# Changes to a minibinder against phosphoribosylaminoimidazole carboxylase

The target is phosphoribosylaminoimidazole carboxylase from Treponema denticola, an enzyme of purine biosynthesis.

Target sequence, possibly a single domain: MRPLVIILMGSSSDMGHAEKIASELKTFGIEYAIRIGSAHKTAEHVVSMLKEYEALDRPKLYITIAGRSNALSGFVDGFVKGATIACPPPSDSFAGADIYSSLRMPSGISPALVLEPKNAALLAARIFSLYDKEIADSVKSYMESNAQKIIEDDSKLKR

Starting minibinder, 71 residues: GSIAEELLEELLEQYGGNEEFVEFFKEEASSFINALLNDPDFQAKIPRMRIAFFLLGEEIYEEYKEWKASQ

A model of the two together, with the target as the first chain:
């Protein structure tokens, strides 16, 4: 059963952010879908789409993109059986905001928060690697390639 | 129906009896409320959907304050 990542953004204005996630997922060989839905403006549409994905007999994971609140990630995480990763787009300003306190969620839901889109894709890949050998090999190769590049870069500074 | 009414009453209490906000919330979140009423898996007694309801309340309250300031 091939894993599937559903990237759900609250607005089409976040497509560039979604595409960064999708591009990285592709490097791990992970199938994805990009969808649009708002927790309060189009909640019935979101429910319908989540029910369809949840009915698929495939490992699934959801990545949510919404700029103003945790409502979309909390909504998705509360509905689905699998994992939810919140990957909000860059914020103009959280003047005085404590990023640590914005990670706190009420008891009973557990969406992860990963700010960098490539790292959100990496976390999804690492979760699937727990039971998908091809993805696990892909993650291992990714880690080894990063380590090898550092070693090579260092060796270029030696005589 | 009655589950949505219970959550709206709790929202009203949480926001100090601010009926204007709760009416604003009902208009802004009508799609979510309809989804809650129309899907048995989303019944308000399920703790996770209750959490989502109040997270949405926090988001809409920020919108309410912006709307209120523009009056």
């Amino acid at each position: 059963m091939r894993p599937l990542v559903i990237i759900l953004m609250g607005s089409s204005s976040d497509m560039g952010h979604a595409e960064k996630i999708a591009s990285e997922l592709k490097t791990f060989g992970i199938e994805y879908a990009i969808r649009i839905g708002s927790a309060h403006k189009t909640a019935e549409h979101v429910v319908s789409m989540l029910k369809e994905y949840e009915a698929l007999d495939r490992p699934k994971l959801y990545i949510t993109i919404a700029g103003r609140s945790n409502a979309l990630s909390g909504f998705v995480d509360g509905f689905v059986k699998g994992a939810t990763i919140a990957c909000p787009p860059p914020s103009d300003s959280f003047a005085g905001a404590d990023i640590y306190s914005s990670l706190r969620m009420p008891s009973g839901i557990s969406p992860a928060l990963v700010l960098e889109p490539k790292n959100a894709a990496l976390l999804a890949a690492r979760i699937f690697s727990l039971y998908d050998k091809e993805i696990a090999d892909s993650v291992k190769s990714y880690m080894e390639s990063n380590a090898q590049k550092i070693i090579e870069d260092d060796s270029k500074l030696k005589r | 129906g009655s589950i949505a009414e219970e959550l709206l009453e709790e929202l009203l209490e949480q926001y100090g009896g601010n009926e204007e906000f709760v009416e604003f919330f009902k208009e802004e979140a009508s799609s979510f409320i309809n989804a809650l009423l129309n899907d048995p898996d989303f019944q308000a007694k399920i703790p996770r959907m209750r959490i989502a309801f109040f997270l949405l309340g926090e988001e809409i309250y920020e919108e309410y304050k912006e709307w209120k300031a523009s009056q």

The target site has a largely nonpolar core that includes Val47, Ala71, Phe75, Phe79 and Pro106, along with the polar His40, Glu44, Lys51 and Arg68. The binder meets it with helices 2 and 3 and the loop between them. All structures here are computed, and every verdict on binding comes from a prediction, not a measurement.

## 1. Ile51→Val + Ala52→Thr

With these changes in binder helix 3, predicted affinity rises sharply over the start. Ala52 touches only the target's Phe75, while the larger threonine also reaches Ala71 and Gly74. Val51 keeps the target's Pro106 but lets go of Ile109. Elsewhere, binder Ser31 and Phe32 gain hydrogen bonds to target Glu44 and His40, respectively. Threonine may fill the space over the glycine, but neither change is tested alone. Both are carried forward.

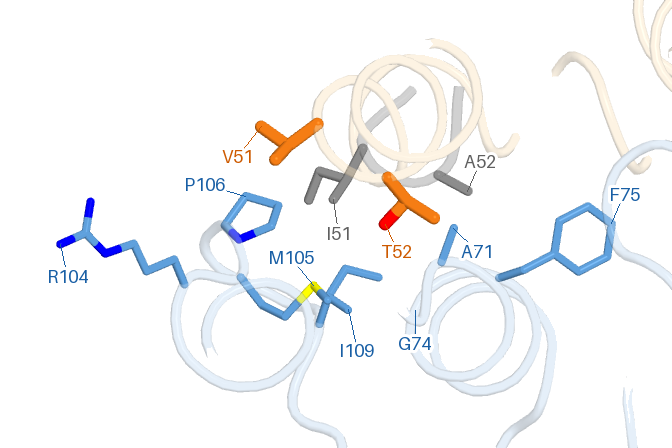
Ile51→Val + Ala52→Thr near target Ala71, Gly74, Phe75 and Pro106, with old side chains gray, new ones orange and target residues blue. Here and below, any dashes link polar atoms that lie close in one sampled model; the discussion ignores those that don't recur across predictions.

## 2. Phe42→Val

This mutant is predicted to bind better than the running best. In binder helix 3, Phe42 lies against the target's Val47 and Phe75, whereas valine touches only Val47. Binder Leu56 now reaches target Phe75, and binder Asp41 meets target Phe79. The smaller side chain may let the helix settle more comfortably against these rings. Val42 is kept.

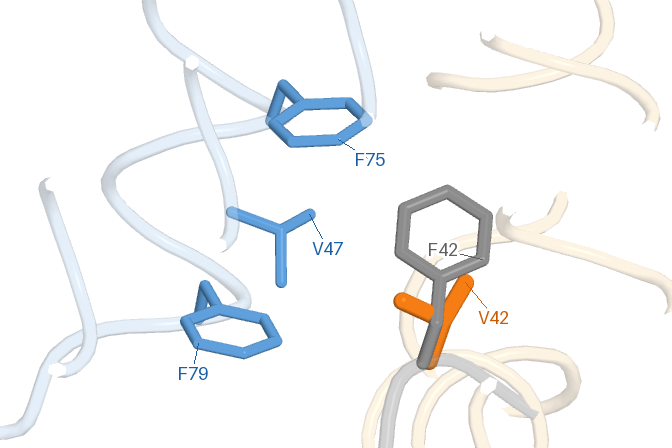
Phe42→Val beside target Val47, Phe75 and Phe79.

## 3. Ser31→Glu + Ala35→Leu

The pair comes out far behind in the prediction. Ser31, in binder helix 2, hydrogen-bonds to the target backbone at Ala43 and Glu44 and to the Glu44 side chain. Glutamate keeps the backbone bonds but replaces the side-chain bond with a close approach of like charges. Leu35 covers target Ala43, Glu44 and Val47, where alanine makes little contact. Repulsion may outweigh that added packing, and neither change is kept.

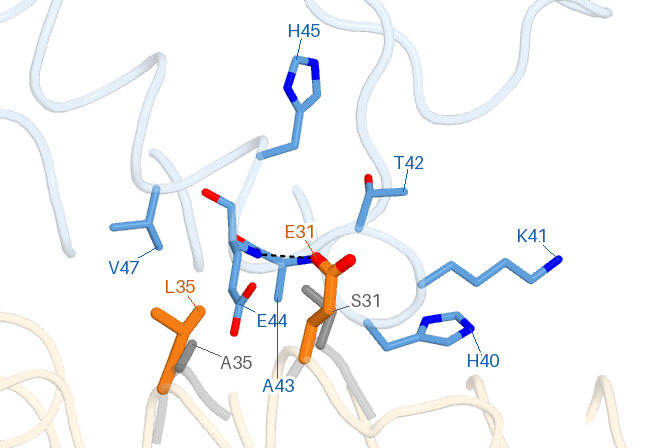
Ser31→Glu + Ala35→Leu with target Thr42, Ala43, Glu44 and Val47.

## 4. Ala35→Leu + Val51→Ile

Predicted affinity stays about the same. Leu35 again makes more contact than alanine, this time extending to the target's Phe75, while Ile51 rests on target Pro106 just as valine does. Binder Leu56 and Asp41 lose their contacts with target Phe75 and Phe79, so gains and losses may cancel. The running best stands.

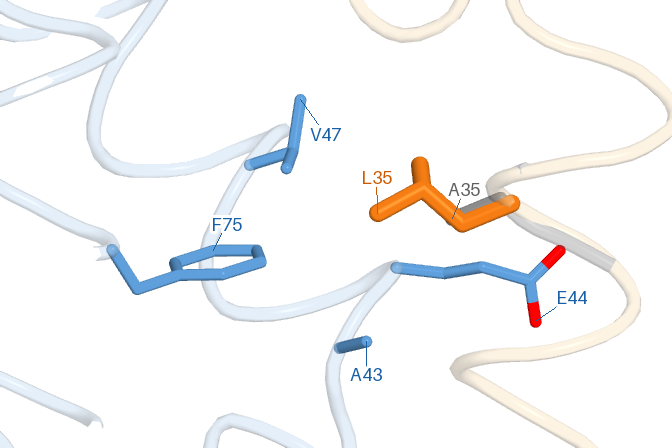
Ala35→Leu facing target Ala43, Glu44, Val47 and Phe75.

## 5. Asp39→Tyr + Val51→Met

The calculation strongly disfavors this mutant. Asp39, in the binder's loop, forms a salt bridge with target Lys51, and the uncharged tyrosine lies against Glu44 and Val47 instead. Met51 spreads beyond the target's Pro106 to Gly74, Met105 and Ile109, while the hydrogen bonds gained in mutant 1 disappear. The lost charge pair or the extra bulk could be responsible. Both changes are dropped.

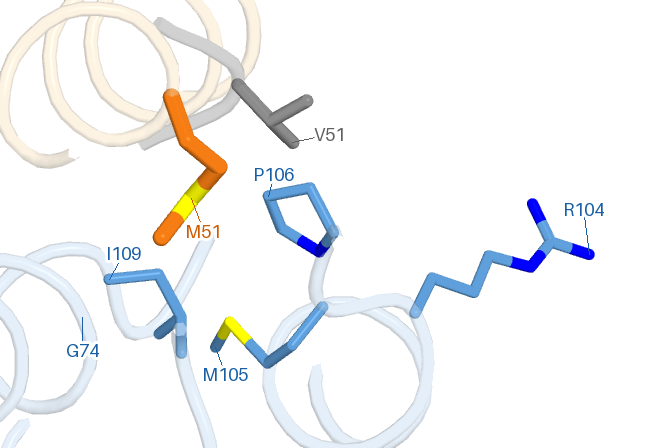
Val51→Met among target Gly74, Met105, Pro106 and Ile109.

## 6. Asn34→Lys + Glu66→Tyr

This is a much poorer predicted binder. Lys34, in binder helix 2, touches the target's Glu44 as asparagine does, forming no salt bridge despite its charge. In helix 3, Tyr66 gives up glutamate's salt bridge to target Arg68 and finds no stable partner. The hydrogen bonds from mutant 1 are lost again. The effects of the two changes cannot be separated, and neither is retained.

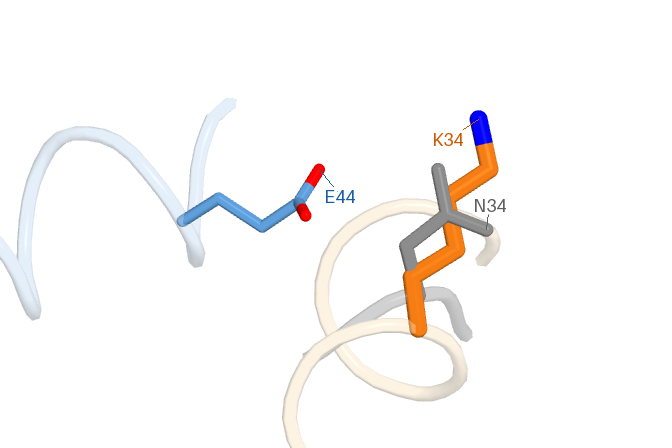
Asn34→Lys next to target Glu44.

## 7. Leu55→Asp + Leu56→Thr

Predicted affinity probably falls, though the result is uncertain. In binder helix 3, Leu55 touches target Ser101 and has a backbone hydrogen bond to Ser69, while aspartate meets only Ala71. Leu56 covers the target's Ala39, Ala71 and Phe75, while threonine meets only His40. Short polar side chains seem ill suited to this mostly nonpolar patch, even with new salt bridges elsewhere. The leucines stay.

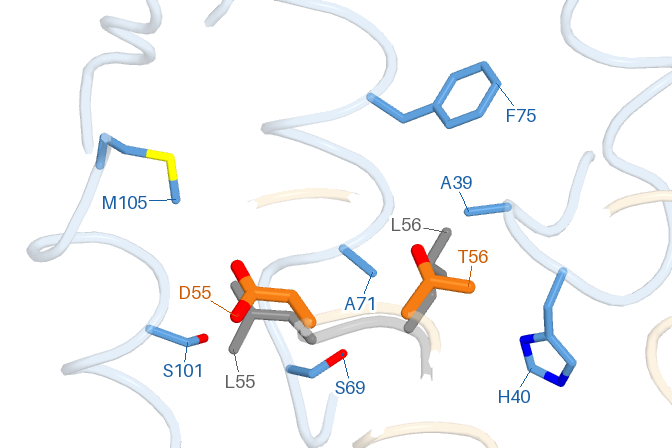
Leu55→Asp + Leu56→Thr near target His40, Ser69, Ala71, Phe75 and Ser101.

## 8. Ser31→Gln + Glu59→Gln

This mutant is predicted to bind far worse. Gln31 keeps serine's bonds to the target backbone but loses the one to the Glu44 side chain, and binder Phe32 loses its backbone bond to target His40. Gln59, in helix 3, trades contact with target Arg68 for a hydrogen bond to Ser69. A longer residue at binder position 31 may displace helix 2, although Gln59 could also contribute. Both are discarded.

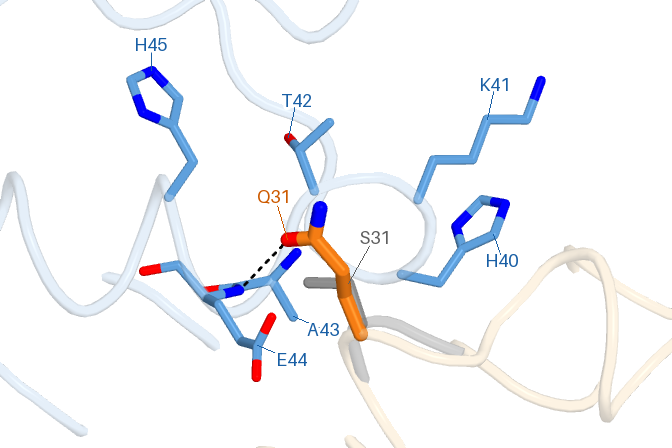
Ser31→Gln alongside target His40 through His45.

## 9. Ser31→Glu

On its own, this change makes predicted affinity fall steeply. Glutamate again puts its negative charge near the target's Glu44, where serine offers a hydrogen bond. Binder Ala29 also leaves target His40, and the Phe32 backbone bond breaks. This change alone could therefore account for mutant 3. Serine remains.

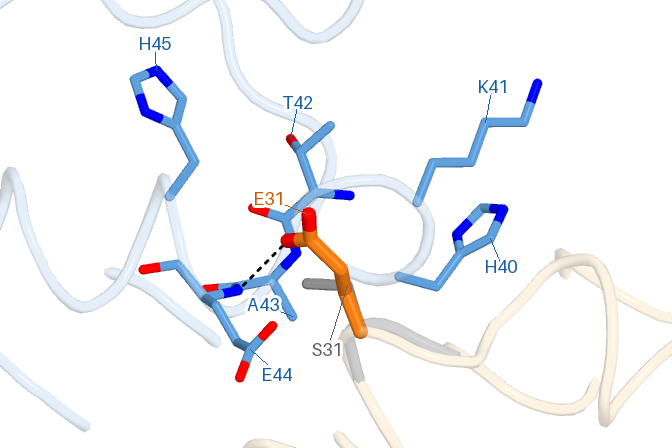
Ser31→Glu near target Lys41, Thr42, Ala43 and Glu44.

## 10. Lys45→Arg

The calculation favors this change in binder helix 3. Lysine already leans on the target's Phe79, and arginine holds that contact while adding a hydrogen bond to the Phe79 backbone. Its longer reach and guanidinium group probably suit the carbonyl there, with no change in charge. Arg45 joins Val42, Val51 and Thr52 in the running best.

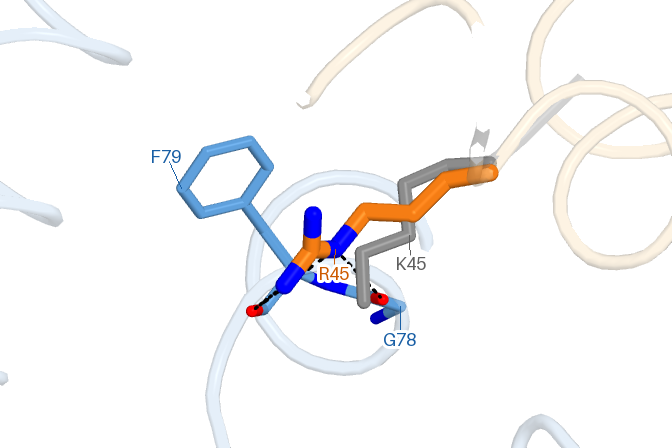
Lys45→Arg beside target Gly78 and Phe79.

## 11. Val51→Ile + Thr52→Ala

Undoing the first mutant leaves the design about level in the prediction. Ile51 touches target Pro106 as valine does, and Ala52 keeps target Gly74 but loses Phe75. Binder Glu28 gains a salt bridge to target Lys41, and binder Arg48 bonds to the backbone of target Asp77. The contacts do not clearly explain why this pair matters so much less once Val42 and Arg45 are present. Val51 and Thr52 are retained.

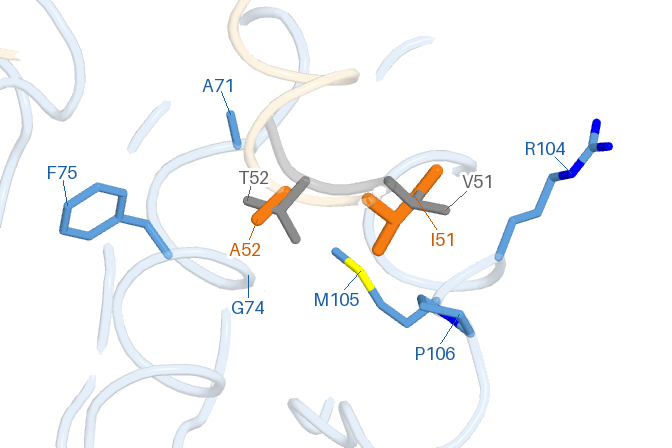
Val51→Ile + Thr52→Ala with target Gly74, Phe75 and Pro106.

## 12. Ser31→Glu

Repeated with Arg45 in place, this change again comes out far behind in the prediction. Glutamate adds a bond to the target backbone at His45, but still brings like charge close to Glu44 and loosens helix 2's contacts with target His40. The extra bond apparently cannot compensate, and the change is dropped.

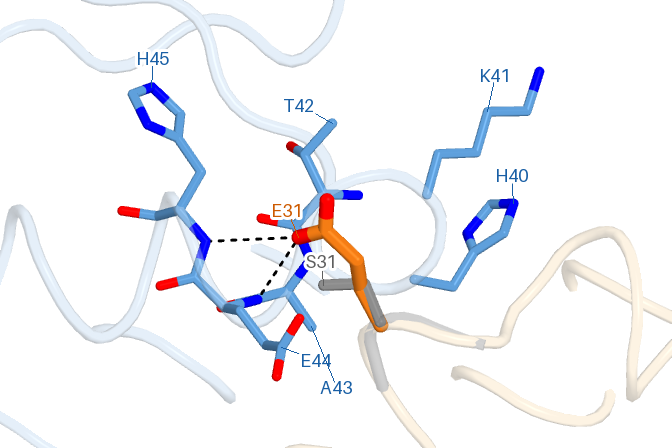
Ser31→Glu against target Ala43, Glu44 and His45.

## 13. Met49→Phe + Glu66→Leu

Predicted affinity falls by a large margin. Met49, in binder helix 3, sits against target Phe75 and Gly78, and phenylalanine adds Phe79. Leu66 cannot form glutamate's salt bridge and only grazes target Arg68. Binder Ala29 and Phe32 both leave target His40. A rigid ring may fit less well than flexible methionine, or the lost salt bridge may matter. Neither change is kept.

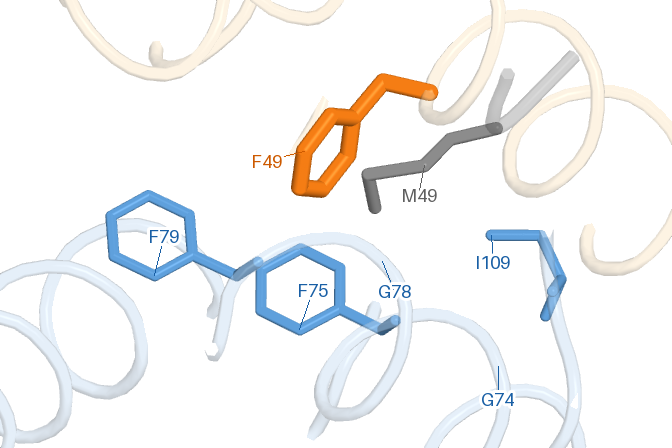
Met49→Phe near target Phe75, Gly78 and Phe79.

## 14. Glu63→Tyr

This mutant is predicted to bind about as well as the running best. Glu63, late in binder helix 3, hydrogen-bonds to the target's His40, while tyrosine lies against His40 and Arg68. Exchanging a polar bond for packing appears to be an even trade, so Glu63 stays.

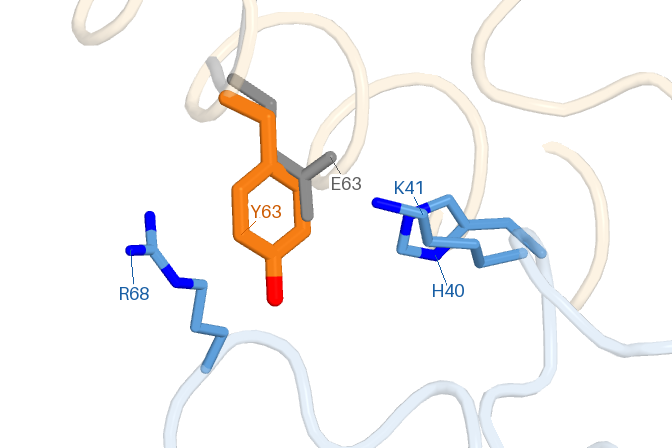
Glu63→Tyr with target His40, Lys41 and Arg68.

## 15. Ser31→Gln

Glutamine alone gives a poorer predicted binder. It reaches target Lys41 and the His45 backbone, but loses serine's bond to the Glu44 side chain. Target His40 again loses its contact with binder Ala29 and its bond to Phe32. Since glutamine is neutral, charge is unlikely to be the whole problem at this position, and length probably matters too. Ser31 is kept.

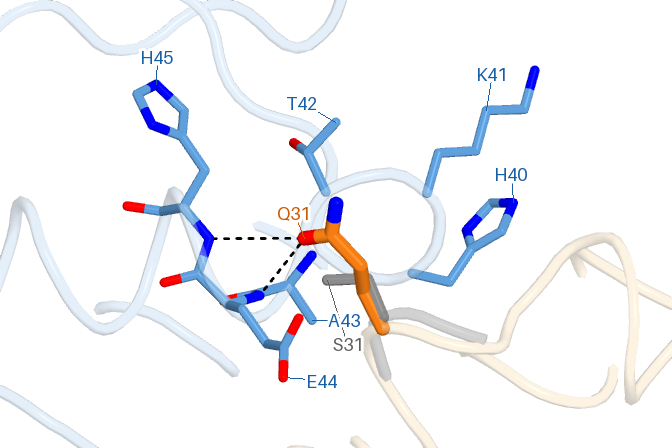
Ser31→Gln beside target His40, Lys41, Glu44 and His45.

## 16. Glu66→Leu

The calculation shows no real preference here. The salt bridge to target Arg68 disappears, while binder Glu59 gains hydrogen bonds to the target backbone from Ser69 to Ala71. The bridge thus seems dispensable, which points to Phe49, alone or combined with Leu66, as the trouble in mutant 13. The running best is unchanged.

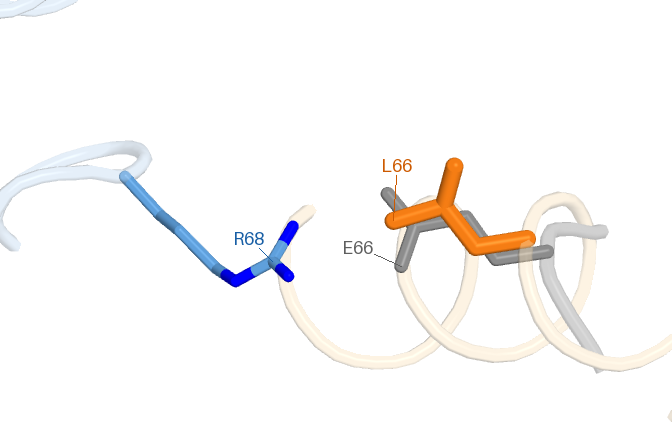
Glu66→Leu next to target Arg68.

## The best design and what the target wants

The best design is mutant 10, which carries Phe42→Val + Lys45→Arg + Ile51→Val + Ala52→Thr and is predicted to bind far better than the start.

Final sequence: GSIAEELLEELLEQYGGNEEFVEFFKEEASSFINALLNDPDVQARIPRMRVTFFLLGEEIYEEYKEWKASQ

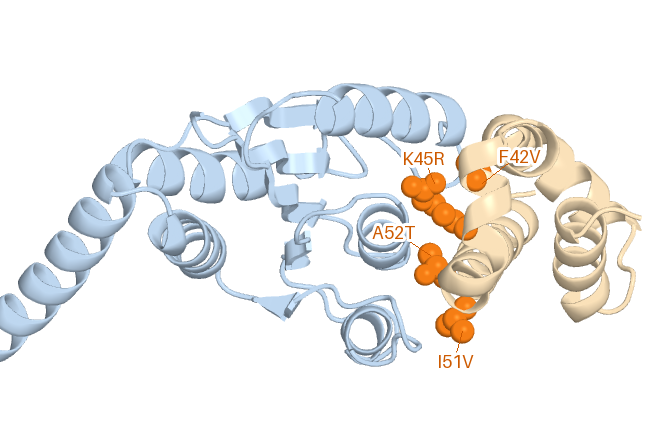
The whole final complex, with the target pale blue, the binder pale orange and side chains that differ from the start as orange spheres.

The predictions favor a small hydroxyl side chain at binder position 31, where serine bonds to target Ala43 and Glu44. They prefer compact valine to phenylalanine at 42, against target Val47, and arginine to lysine at 45, reaching the backbone of target Phe79. Paired changes suggest, less firmly, keeping Asp39 opposite target Lys51, flexible Met49 over target Phe75, and leucines at 55 and 56. Valine and threonine suit binder positions 51 and 52, though isoleucine and alanine do about as well in the final setting.

Binder positions 63 and 66 tolerate tyrosine and leucine, respectively. The clearest thing to avoid is a long side chain at 31, especially an acidic one. More contact alone does not raise predicted affinity, and every strongly disfavored mutant loses the backbone hydrogen bond between binder Phe32 and target His40.